# Mutating a nanobody against a DUF2188 protein

The starting design was a nanobody modelled against a DUF2188 domain-containing protein from Bacillaceae. The structures and outcomes here are computed predictions, plausible but unverified by experiment.

Target sequence: MYVIARKINGKTEILKDTTSPSSKIFSDRSNAETFAKKLNVHTHSSKEWHVMETSSKQLKSIRS

Starting nanobody: EVQVVESGGGLVQPGGSLRLSCAASGFTASMKLLSIGWYRQAPGNQHERVAIIIHGFPPEYPDSVKGRFTISRDNAKNTGYLQMNSLKSEDTAVYYCATLVLISPTDPDPYWGQGTQVTVSS

The two are predicted to dock like this:
């Protein structure tokens, strides 16, 4: 599974779901890549969002 | 269809304040507003982001406006605001509201307003 992430001040931030307190999860890497590209165009930021492959165990260990 | 309309621009003296509004409408029940950003463009320049708020994160500002500009949003109204204080002549530009709308859980689309002119001059 995939999430959209960025690094800010040495910390990993993971894009949140708009309908819940949880992280936004993608099953398809291509959909995640397209989403991240559109988000980066919108944010116009040097702190770029990127696709990160992860698992349920890894996701629980990552602090937002 | 989603429409974005800015308002609140005008002419002010240096040191003055303006509050811009960004009204987004035309949402279906499945659409969600992921992000609102404010951008500006002066003649001959590229767009500069001056504020952005992404769902679940605090607002972000470039150093050029940090401490002077404040972005906020009213999710119930799908409306964003930009409070601009301590305005300077270099803030003169057309200000655009840009939204990123989830038209489905995995598919966002951008929507831009027409822009509102802000002129800071003595």
């Amino acid at each position: 599974m995939y999430v959209i992430a960025r690094k800010i001040n040495g910390k990993t931030e993971i894009l949140k779901d708009t309908t819940s307190p949880s992280s936004k999860i993608f099953s398809d890497r291509s959909n995640a890549e397209t989403f991240a590209k559109k988000l980066n165009v919108h944010t116009h930021s040097s702190k770029e969002w990127h696709v990160m492959e992860t698992s349920s165990k890894q996701l629980k260990s990552i602090r937002s | 269809e989603v429409q974005v309309v800015e308002s609140g621009g005008g002419l002010v003296q240096p040191g003055g304040s303006l509050r811009l509004s960004c009204a987004a409408s035309g949402f279906t029940a499945s659409m969600k507003l992921l992000s609102i950003g404010w951008y500006r463009q002066a003649p001959g320049n590229q767009h500069e982001r001056v504020a952005i708020i992404i769902h679940g994160f605090p607002p972000e500002y470039p150093d050029s406006v940090k401490g002077r500009f404040t972005i906020s949003r009213d999710n119930a109204k799908n409306t964003g605001y930009l409070q601009m204080n301590s305005l300077k002549s270099e803030d003169t530009a057309v200000y655009y509201c840009a939204t990123l709308v989830l038209i489905s859980p995995t598919d966002p689309d951008p929507y831009w307003g027409q822009g509102t002119q802000v002129t800071v001059s003595s």

Numbering runs sequentially along each chain, without an antibody scheme. The nanobody's CDR3 loop lay along the target helix carrying Phe35, Lys38, Leu39 and His42. CDR1 reached from that helix to a target loop at Thr18, while CDR2 met the same loop and target Arg6 and Trp49.

Each variant mutated the baseline, meaning the best nanobody so far.

## Leu34→Gly + Ser35→Phe

In CDR1, Leu34 rested against target Thr18 and Phe35, and Ser35 hydrogen-bonded to target His42. Predicted binding showed a large loss, and the variant had no reliable placement. Stripping away a hydrophobic side chain and crowding its neighbour could both have contributed.

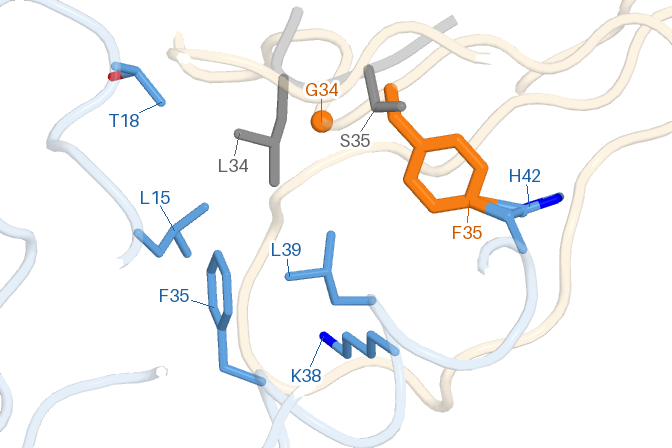
Leu34→Gly + Ser35→Phe near target Thr18, Phe35 and His42, with old side chains gray, new ones orange and target residues blue. In every panel, a dashed line is a polar contact in that particular model; the description keeps to bonds found in a majority of the models.

## Gly56→Trp + Leu100→Asn

CDR2's Gly56 grazed target Lys16, while CDR3's Leu100 sat against target Leu39 and His42. These mutations sharply weakened predicted affinity. No convincing complex emerged, perhaps because tryptophan needed too much room or asparagine was too polar for leucine's place.

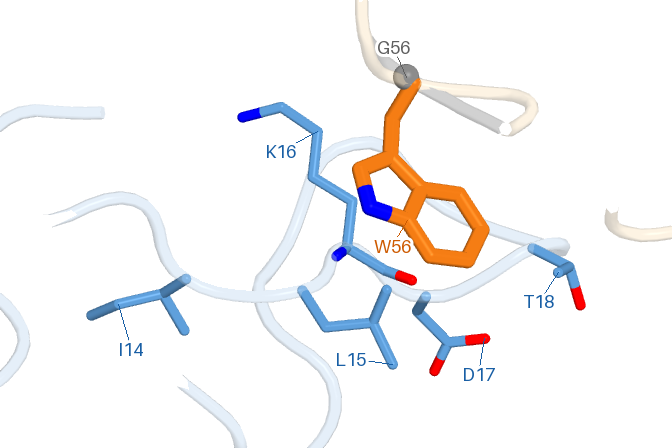
Gly56→Trp, laid onto the earlier design's pose, near target Leu15, Lys16 and Asp17.

## Lys32→Arg + Leu102→Val

CDR1's Lys32 touched target Thr18 and Thr19, and CDR3's Leu102 touched target Thr18 and Phe35. Modelled binding was stronger, making this the new baseline. Arg32 kept both contacts, while Val102 kept only target Phe35. The contacts alone did not explain the gain.

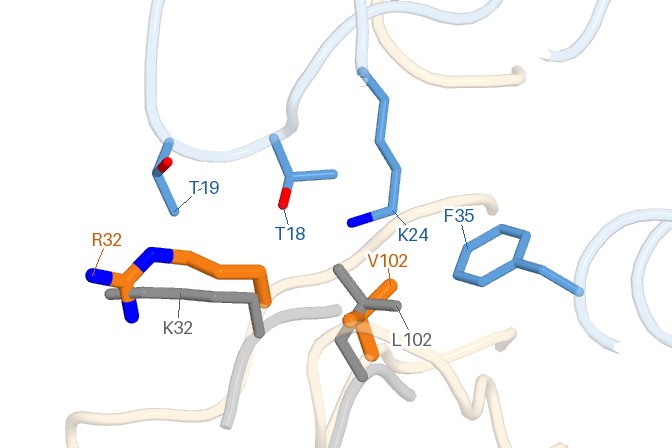
Lys32→Arg + Leu102→Val near target Thr18, Thr19 and Phe35.

## His55→Lys + Glu60→Trp

In CDR2, His55 touched target Thr18 and hydrogen-bonded to the backbone of target Asp17, while Glu60 formed a salt bridge with target Arg6. Against the baseline, predicted binding diminished. Lys55 bonded to the target backbone at Thr18 instead, Trp60 found no steady partner, and binder Phe57 left target Lys16. Losing the charge pair was a plausible cost.

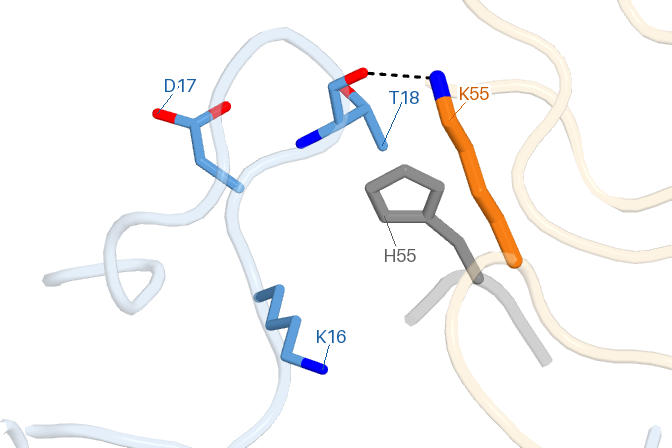
His55→Lys near target Lys16, Asp17 and Thr18.

## Leu34→His + Pro110→Asn

Leu34 lay against target Thr18 and Phe35, and CDR3's Pro110 against target His42. This variant lost heavily on predicted binding. His34 traded target Phe35 for Leu15, and Asn110 hydrogen-bonded to target His42 and the Lys38 backbone. Binder Asp107 lost its salt bridge to target Lys38. The new bonds apparently could not repay the lost hydrophobic and charged contacts.

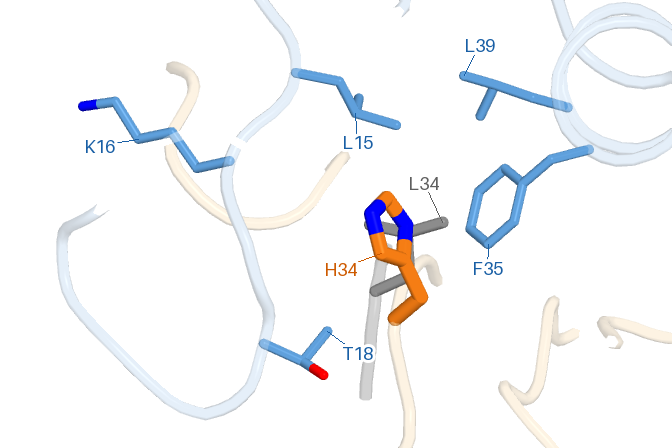
Leu34→His near target Leu15, Thr18 and Phe35.

## Leu34→Tyr + Pro105→Tyr

Leu34 spanned target Thr18 and Phe35, while the backbone of CDR3's Pro105 hydrogen-bonded to target Lys24. After these mutations, computed binding was greatly reduced. Tyr34 kept leucine's partners and added others, while Tyr105 touched target Asp17 and Lys24 without the backbone bond. Despite their wider reach, the rings may have disturbed the fit, since binder Arg32 and Phe57 both lost contacts with the target loop.

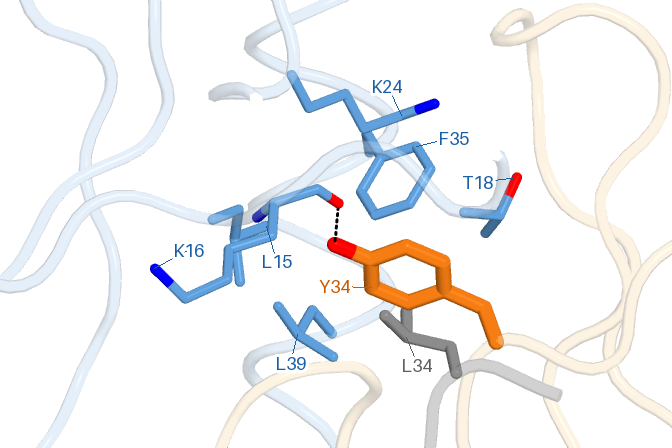
Leu34→Tyr near target Leu15, Thr18, Lys24 and Phe35.

## Ile52→Thr + Pro108→Trp

CDR2's Ile52 met target Thr43, and CDR3's Pro108 nestled against target Phe35 and Lys38. The result was a large loss in predicted binding. The complex was too uncertain to interpret, though tryptophan may have been too bulky to sit against the helix.

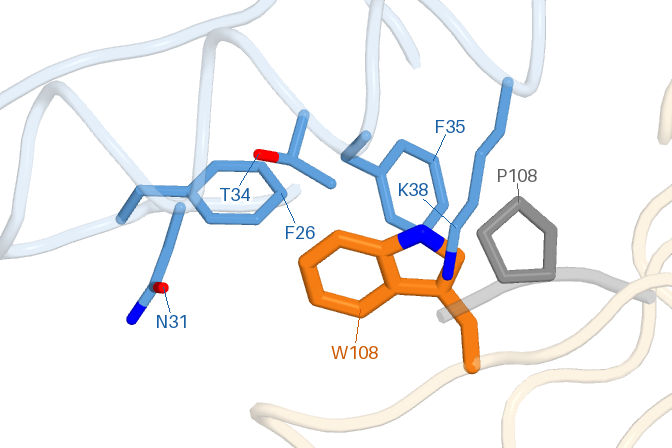
Pro108→Trp near target Asn31, Phe35 and Lys38.

## Gly56→Glu + Glu60→Asp

Gly56 made a backbone hydrogen bond to target Lys16, and Glu60 paired with target Arg6. This combination severely weakened expected affinity and left no dependable pose. Aspartate kept the charge but may have lacked the reach, or CDR2 may have needed glycine's backbone freedom.

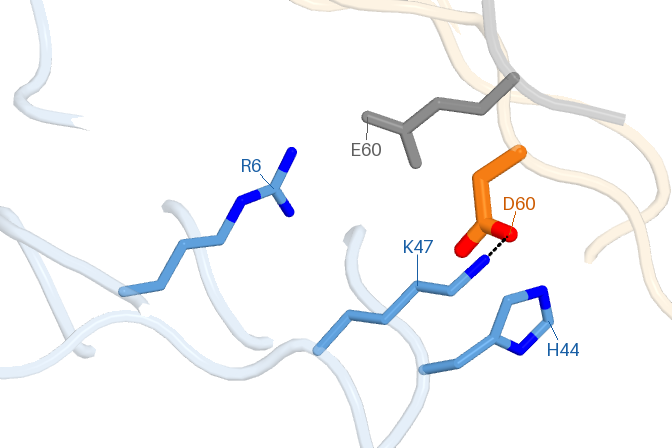
Glu60→Asp near target Arg6, His44 and Lys47.

## Leu33→Val + Thr106→Asn

CDR1's Leu33 brushed target Thr18, and CDR3's Thr106 leaned on target Asn31. Predicted binding was about the same, so the baseline stayed. Both replacements preserved those contacts, suggesting tolerance for modest changes, although binder Glu60 now sat near the like-charged target Glu48.

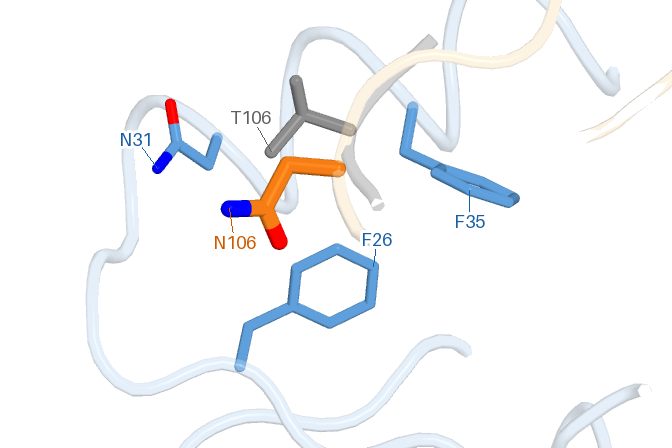
Thr106→Asn near target Phe26, Asn31 and Phe35.

## Ser30→Thr + Pro108→Ala

CDR1's Ser30 had no steady target contact, while Pro108 touched target Phe35 and Lys38. Judged against the baseline, predicted binding improved, and both mutations were carried forward. Thr30 still had no partner. Ala108 touched target Phe35 and made a backbone hydrogen bond to target Lys38, while binder Val102 lost its contact with that phenylalanine. Alanine may have let CDR3 settle better, but its effect was not isolated.

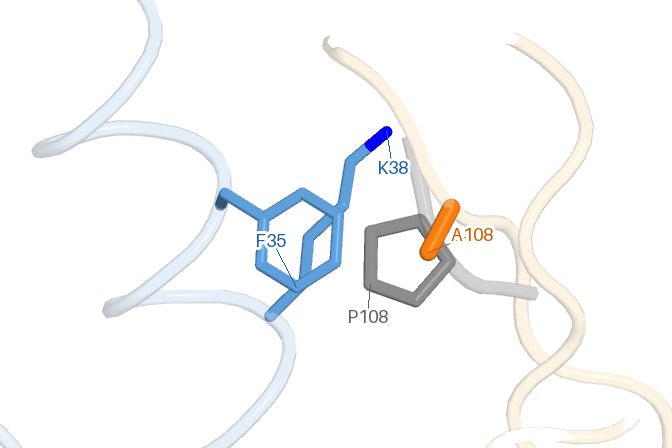
Pro108→Ala near target Phe35 and Lys38.

## Leu33→Ile + Pro110→Asp

Leu33 only skimmed target Thr18, and Pro110 by now had no steady target contact. This variant won on predicted binding and became the baseline. Ile33 remained peripheral, while Asp110 rested against target His42 and hydrogen-bonded to it. Binder Leu34 gained target Leu15, and binder Arg32 lost target Thr19. A carboxylate suits histidine and may have helped, though either mutation could have contributed.

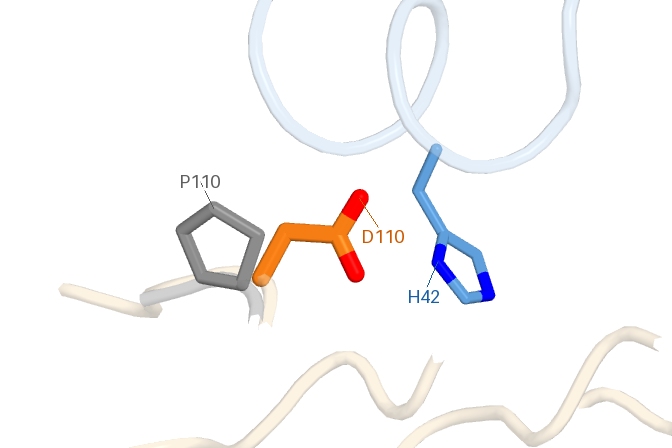
Pro110→Asp beside target His42.

## Phe57→Met + Glu60→Leu

CDR2's Phe57 lay against target Glu13, Lys16 and Trp49, while Glu60 paired with target Arg6 near target Glu48. Following these mutations, modelled binding was reduced. Met57 kept only target Trp49, and Leu60 scarcely reached target Arg6 and Ile8. Relieving charge repulsion apparently did not make up for losing the broad ring and the salt bridge.

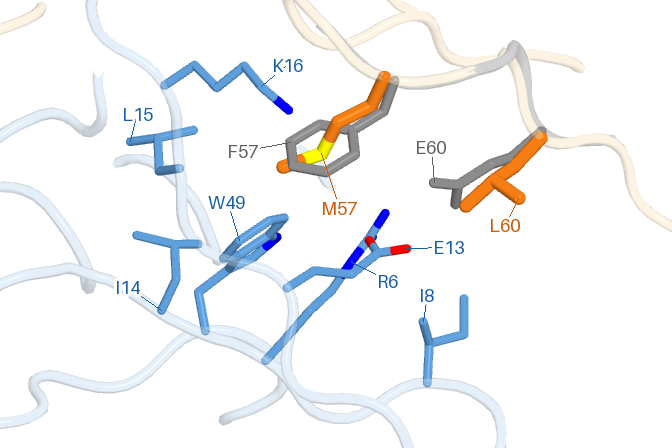
Phe57→Met + Glu60→Leu near target Arg6, Glu13, Lys16 and Trp49.

## Leu100→Asp + Ala108→Trp

Leu100 covered target Leu39 and His42, and Ala108 met target Phe35 and Lys38. Predicted binding fell far below the baseline, with no trustworthy arrangement of the chains. Burying a charge and forcing a large ring against the helix were both plausible penalties.

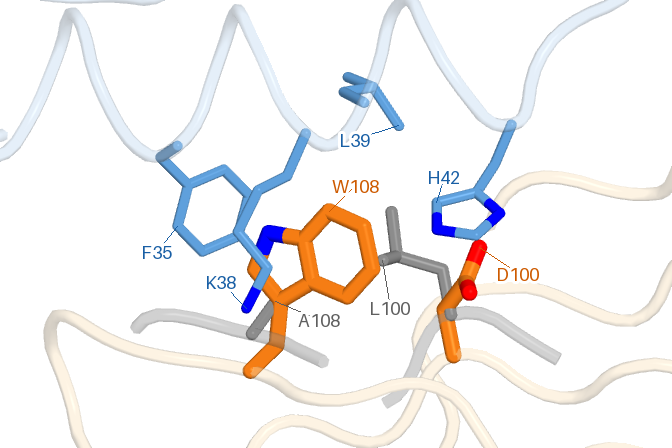
Leu100→Asp + Ala108→Trp near target Phe35, Lys38, Leu39 and His42.

## Ala98→Leu + Ala108→Ile

In CDR3, Ala98 grazed target His42, and Ala108 sat by target Phe35 and Lys38. Enlarging both greatly weakened computed affinity. Leu98 pressed against target His42 and Ile108 added target Leu39, but binder Asp109 lost its salt bridge to target Lys38, and binder Leu34 and Ser35 lost some packing. The extra bulk may have displaced these neighbours.

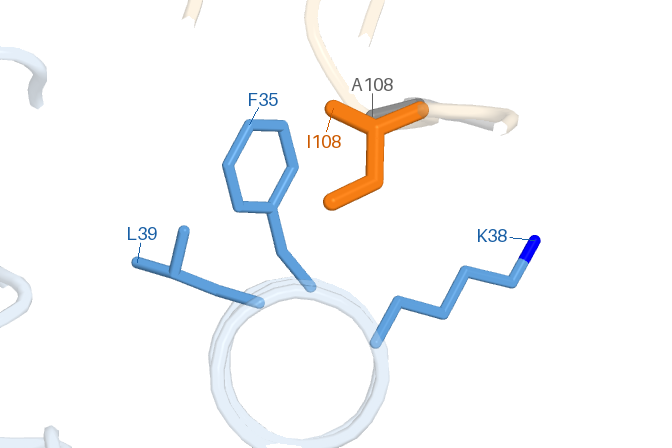
Ala108→Ile near target Phe35, Lys38 and Leu39.

## Ser35→Gln + Leu100→Ala

Ser35 and Leu100 both contacted target His42, with Leu100 also reaching target Leu39. Predicted binding was far weaker, and the nanobody's position became uncertain. Alanine probably left a hydrophobic gap, though glutamine could also have interfered.

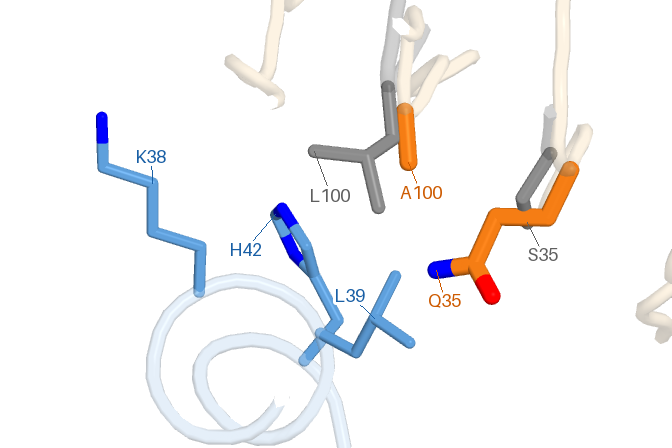
Ser35→Gln + Leu100→Ala near target Lys38, Leu39 and His42.

## Ile36→Leu + Leu100→His

CDR1's Ile36 made only glancing contact with target His42, whereas Leu100 sat against it and target Leu39. Relative to the baseline, expected binding was greatly diminished. No credible pose emerged. Histidine's flat, polar ring may have been a poor substitute for leucine.

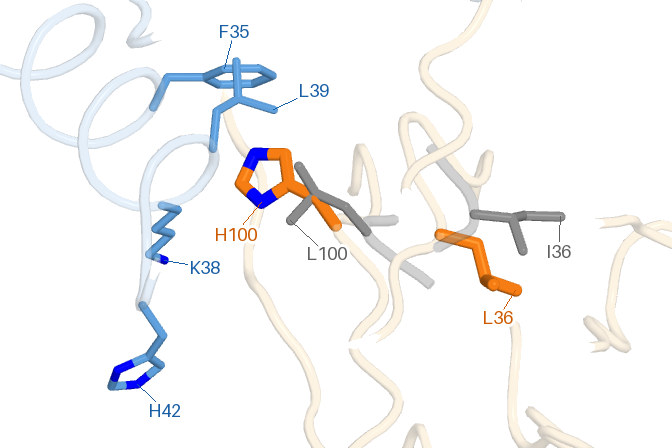
Ile36→Leu + Leu100→His near target Phe35, Leu39 and His42.

## Thr99→Ser + Thr106→Ser

In CDR3, Thr99 brushed target His42, and Thr106 touched target Phe26 and Asn31. I'd call this roughly neutral for predicted binding, and the baseline stood. The serines kept the same contacts, suggesting that neither threonine's methyl group mattered much.

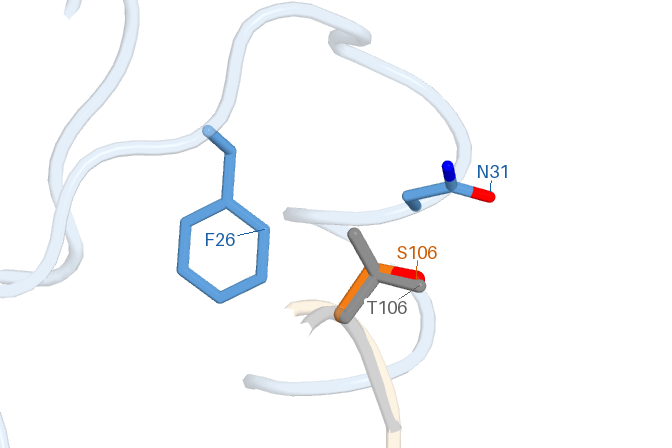
Thr106→Ser near target Phe26 and Asn31.

## Leu100→Asn + Thr106→Val

Leu100 rested on target Leu39 and His42, and Thr106 on target Phe26 and Asn31. With these mutations, modelled binding was sharply reduced. Val106 kept its partners, while Asn100 held target His42 but lost Leu39. That pointed to the leucine-to-leucine contact as the likelier cause.

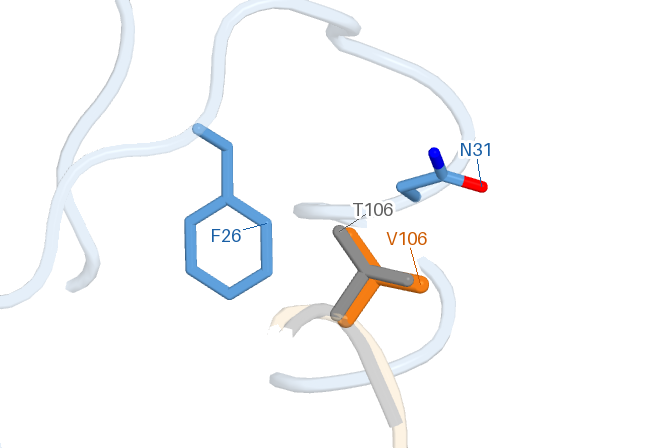
Thr106→Val near target Phe26 and Asn31.

## Ala29→Ser + Ser35→Leu

CDR1's Ala29 had no steady target partner, and Ser35 hydrogen-bonded to target His42. Predicted binding came out about level with the baseline, which was kept. Ser29 stayed unengaged, and Leu35 touched target His42 without the bond. The binder's framework residues Tyr39 and Arg49 rearranged their hydrogen bonds around that histidine, possibly compensating.

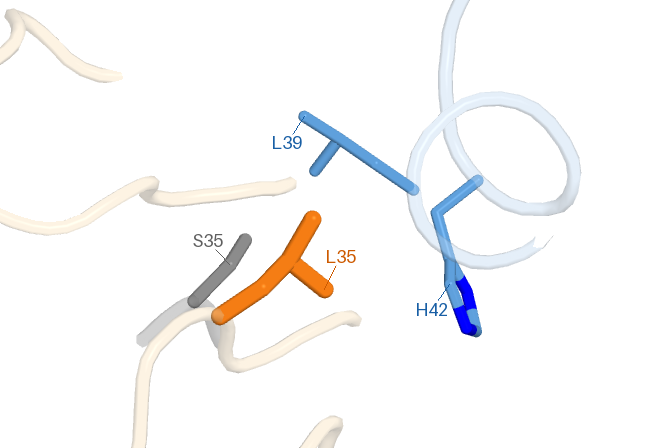
Ser35→Leu near target Leu39 and His42.

## The final design

The best design carried Ser30→Thr + Lys32→Arg + Leu33→Ile + Leu102→Val + Pro108→Ala + Pro110→Asp. Its predicted binding was far better than the starting design's, and its interface was modelled with confidence.

Final nanobody: EVQVVESGGGLVQPGGSLRLSCAASGFTATMRILSIGWYRQAPGNQHERVAIIIHGFPPEYPDSVKGRFTISRDNAKNTGYLQMNSLKSEDTAVYYCATLVVISPTDADDYWGQGTQVTVSS

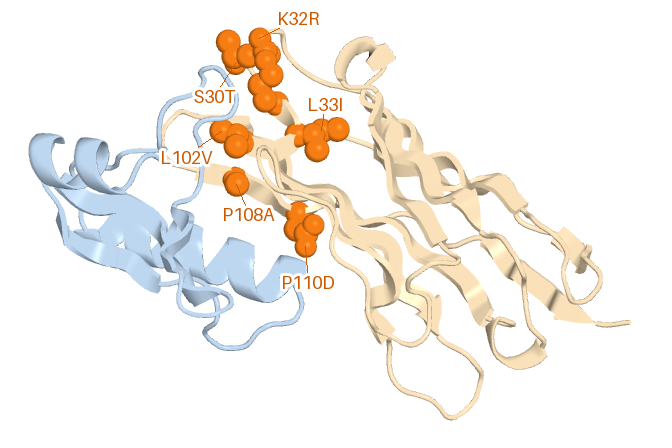
The final complex, with the target pale blue, the binder pale orange and side chains that differ from the start as orange spheres.

## What this target wants

Because mutations came in pairs, preferences at single positions are inferences. Along the target helix, the predictions favored leucine at binder positions 34 and 100, against target Phe35 and Leu39 respectively. Every variant replacing either fared far worse. They also favored a small residue at binder position 108, flanked by acids: Asp107 and Asp109 for target Lys38, and Asp110 for target His42.

In CDR2, the predictions favored keeping the flexible Gly56, the aromatic Phe57 against target Trp49, and Glu60 within reach of target Arg6. Binder positions 33 and 106 tolerated modest changes, and position 35 accepted serine or leucine.

The changes to avoid were polar, aromatic or tiny replacements for the two leucines, bulk at binder position 108, and added contacts that came at the expense of a salt bridge.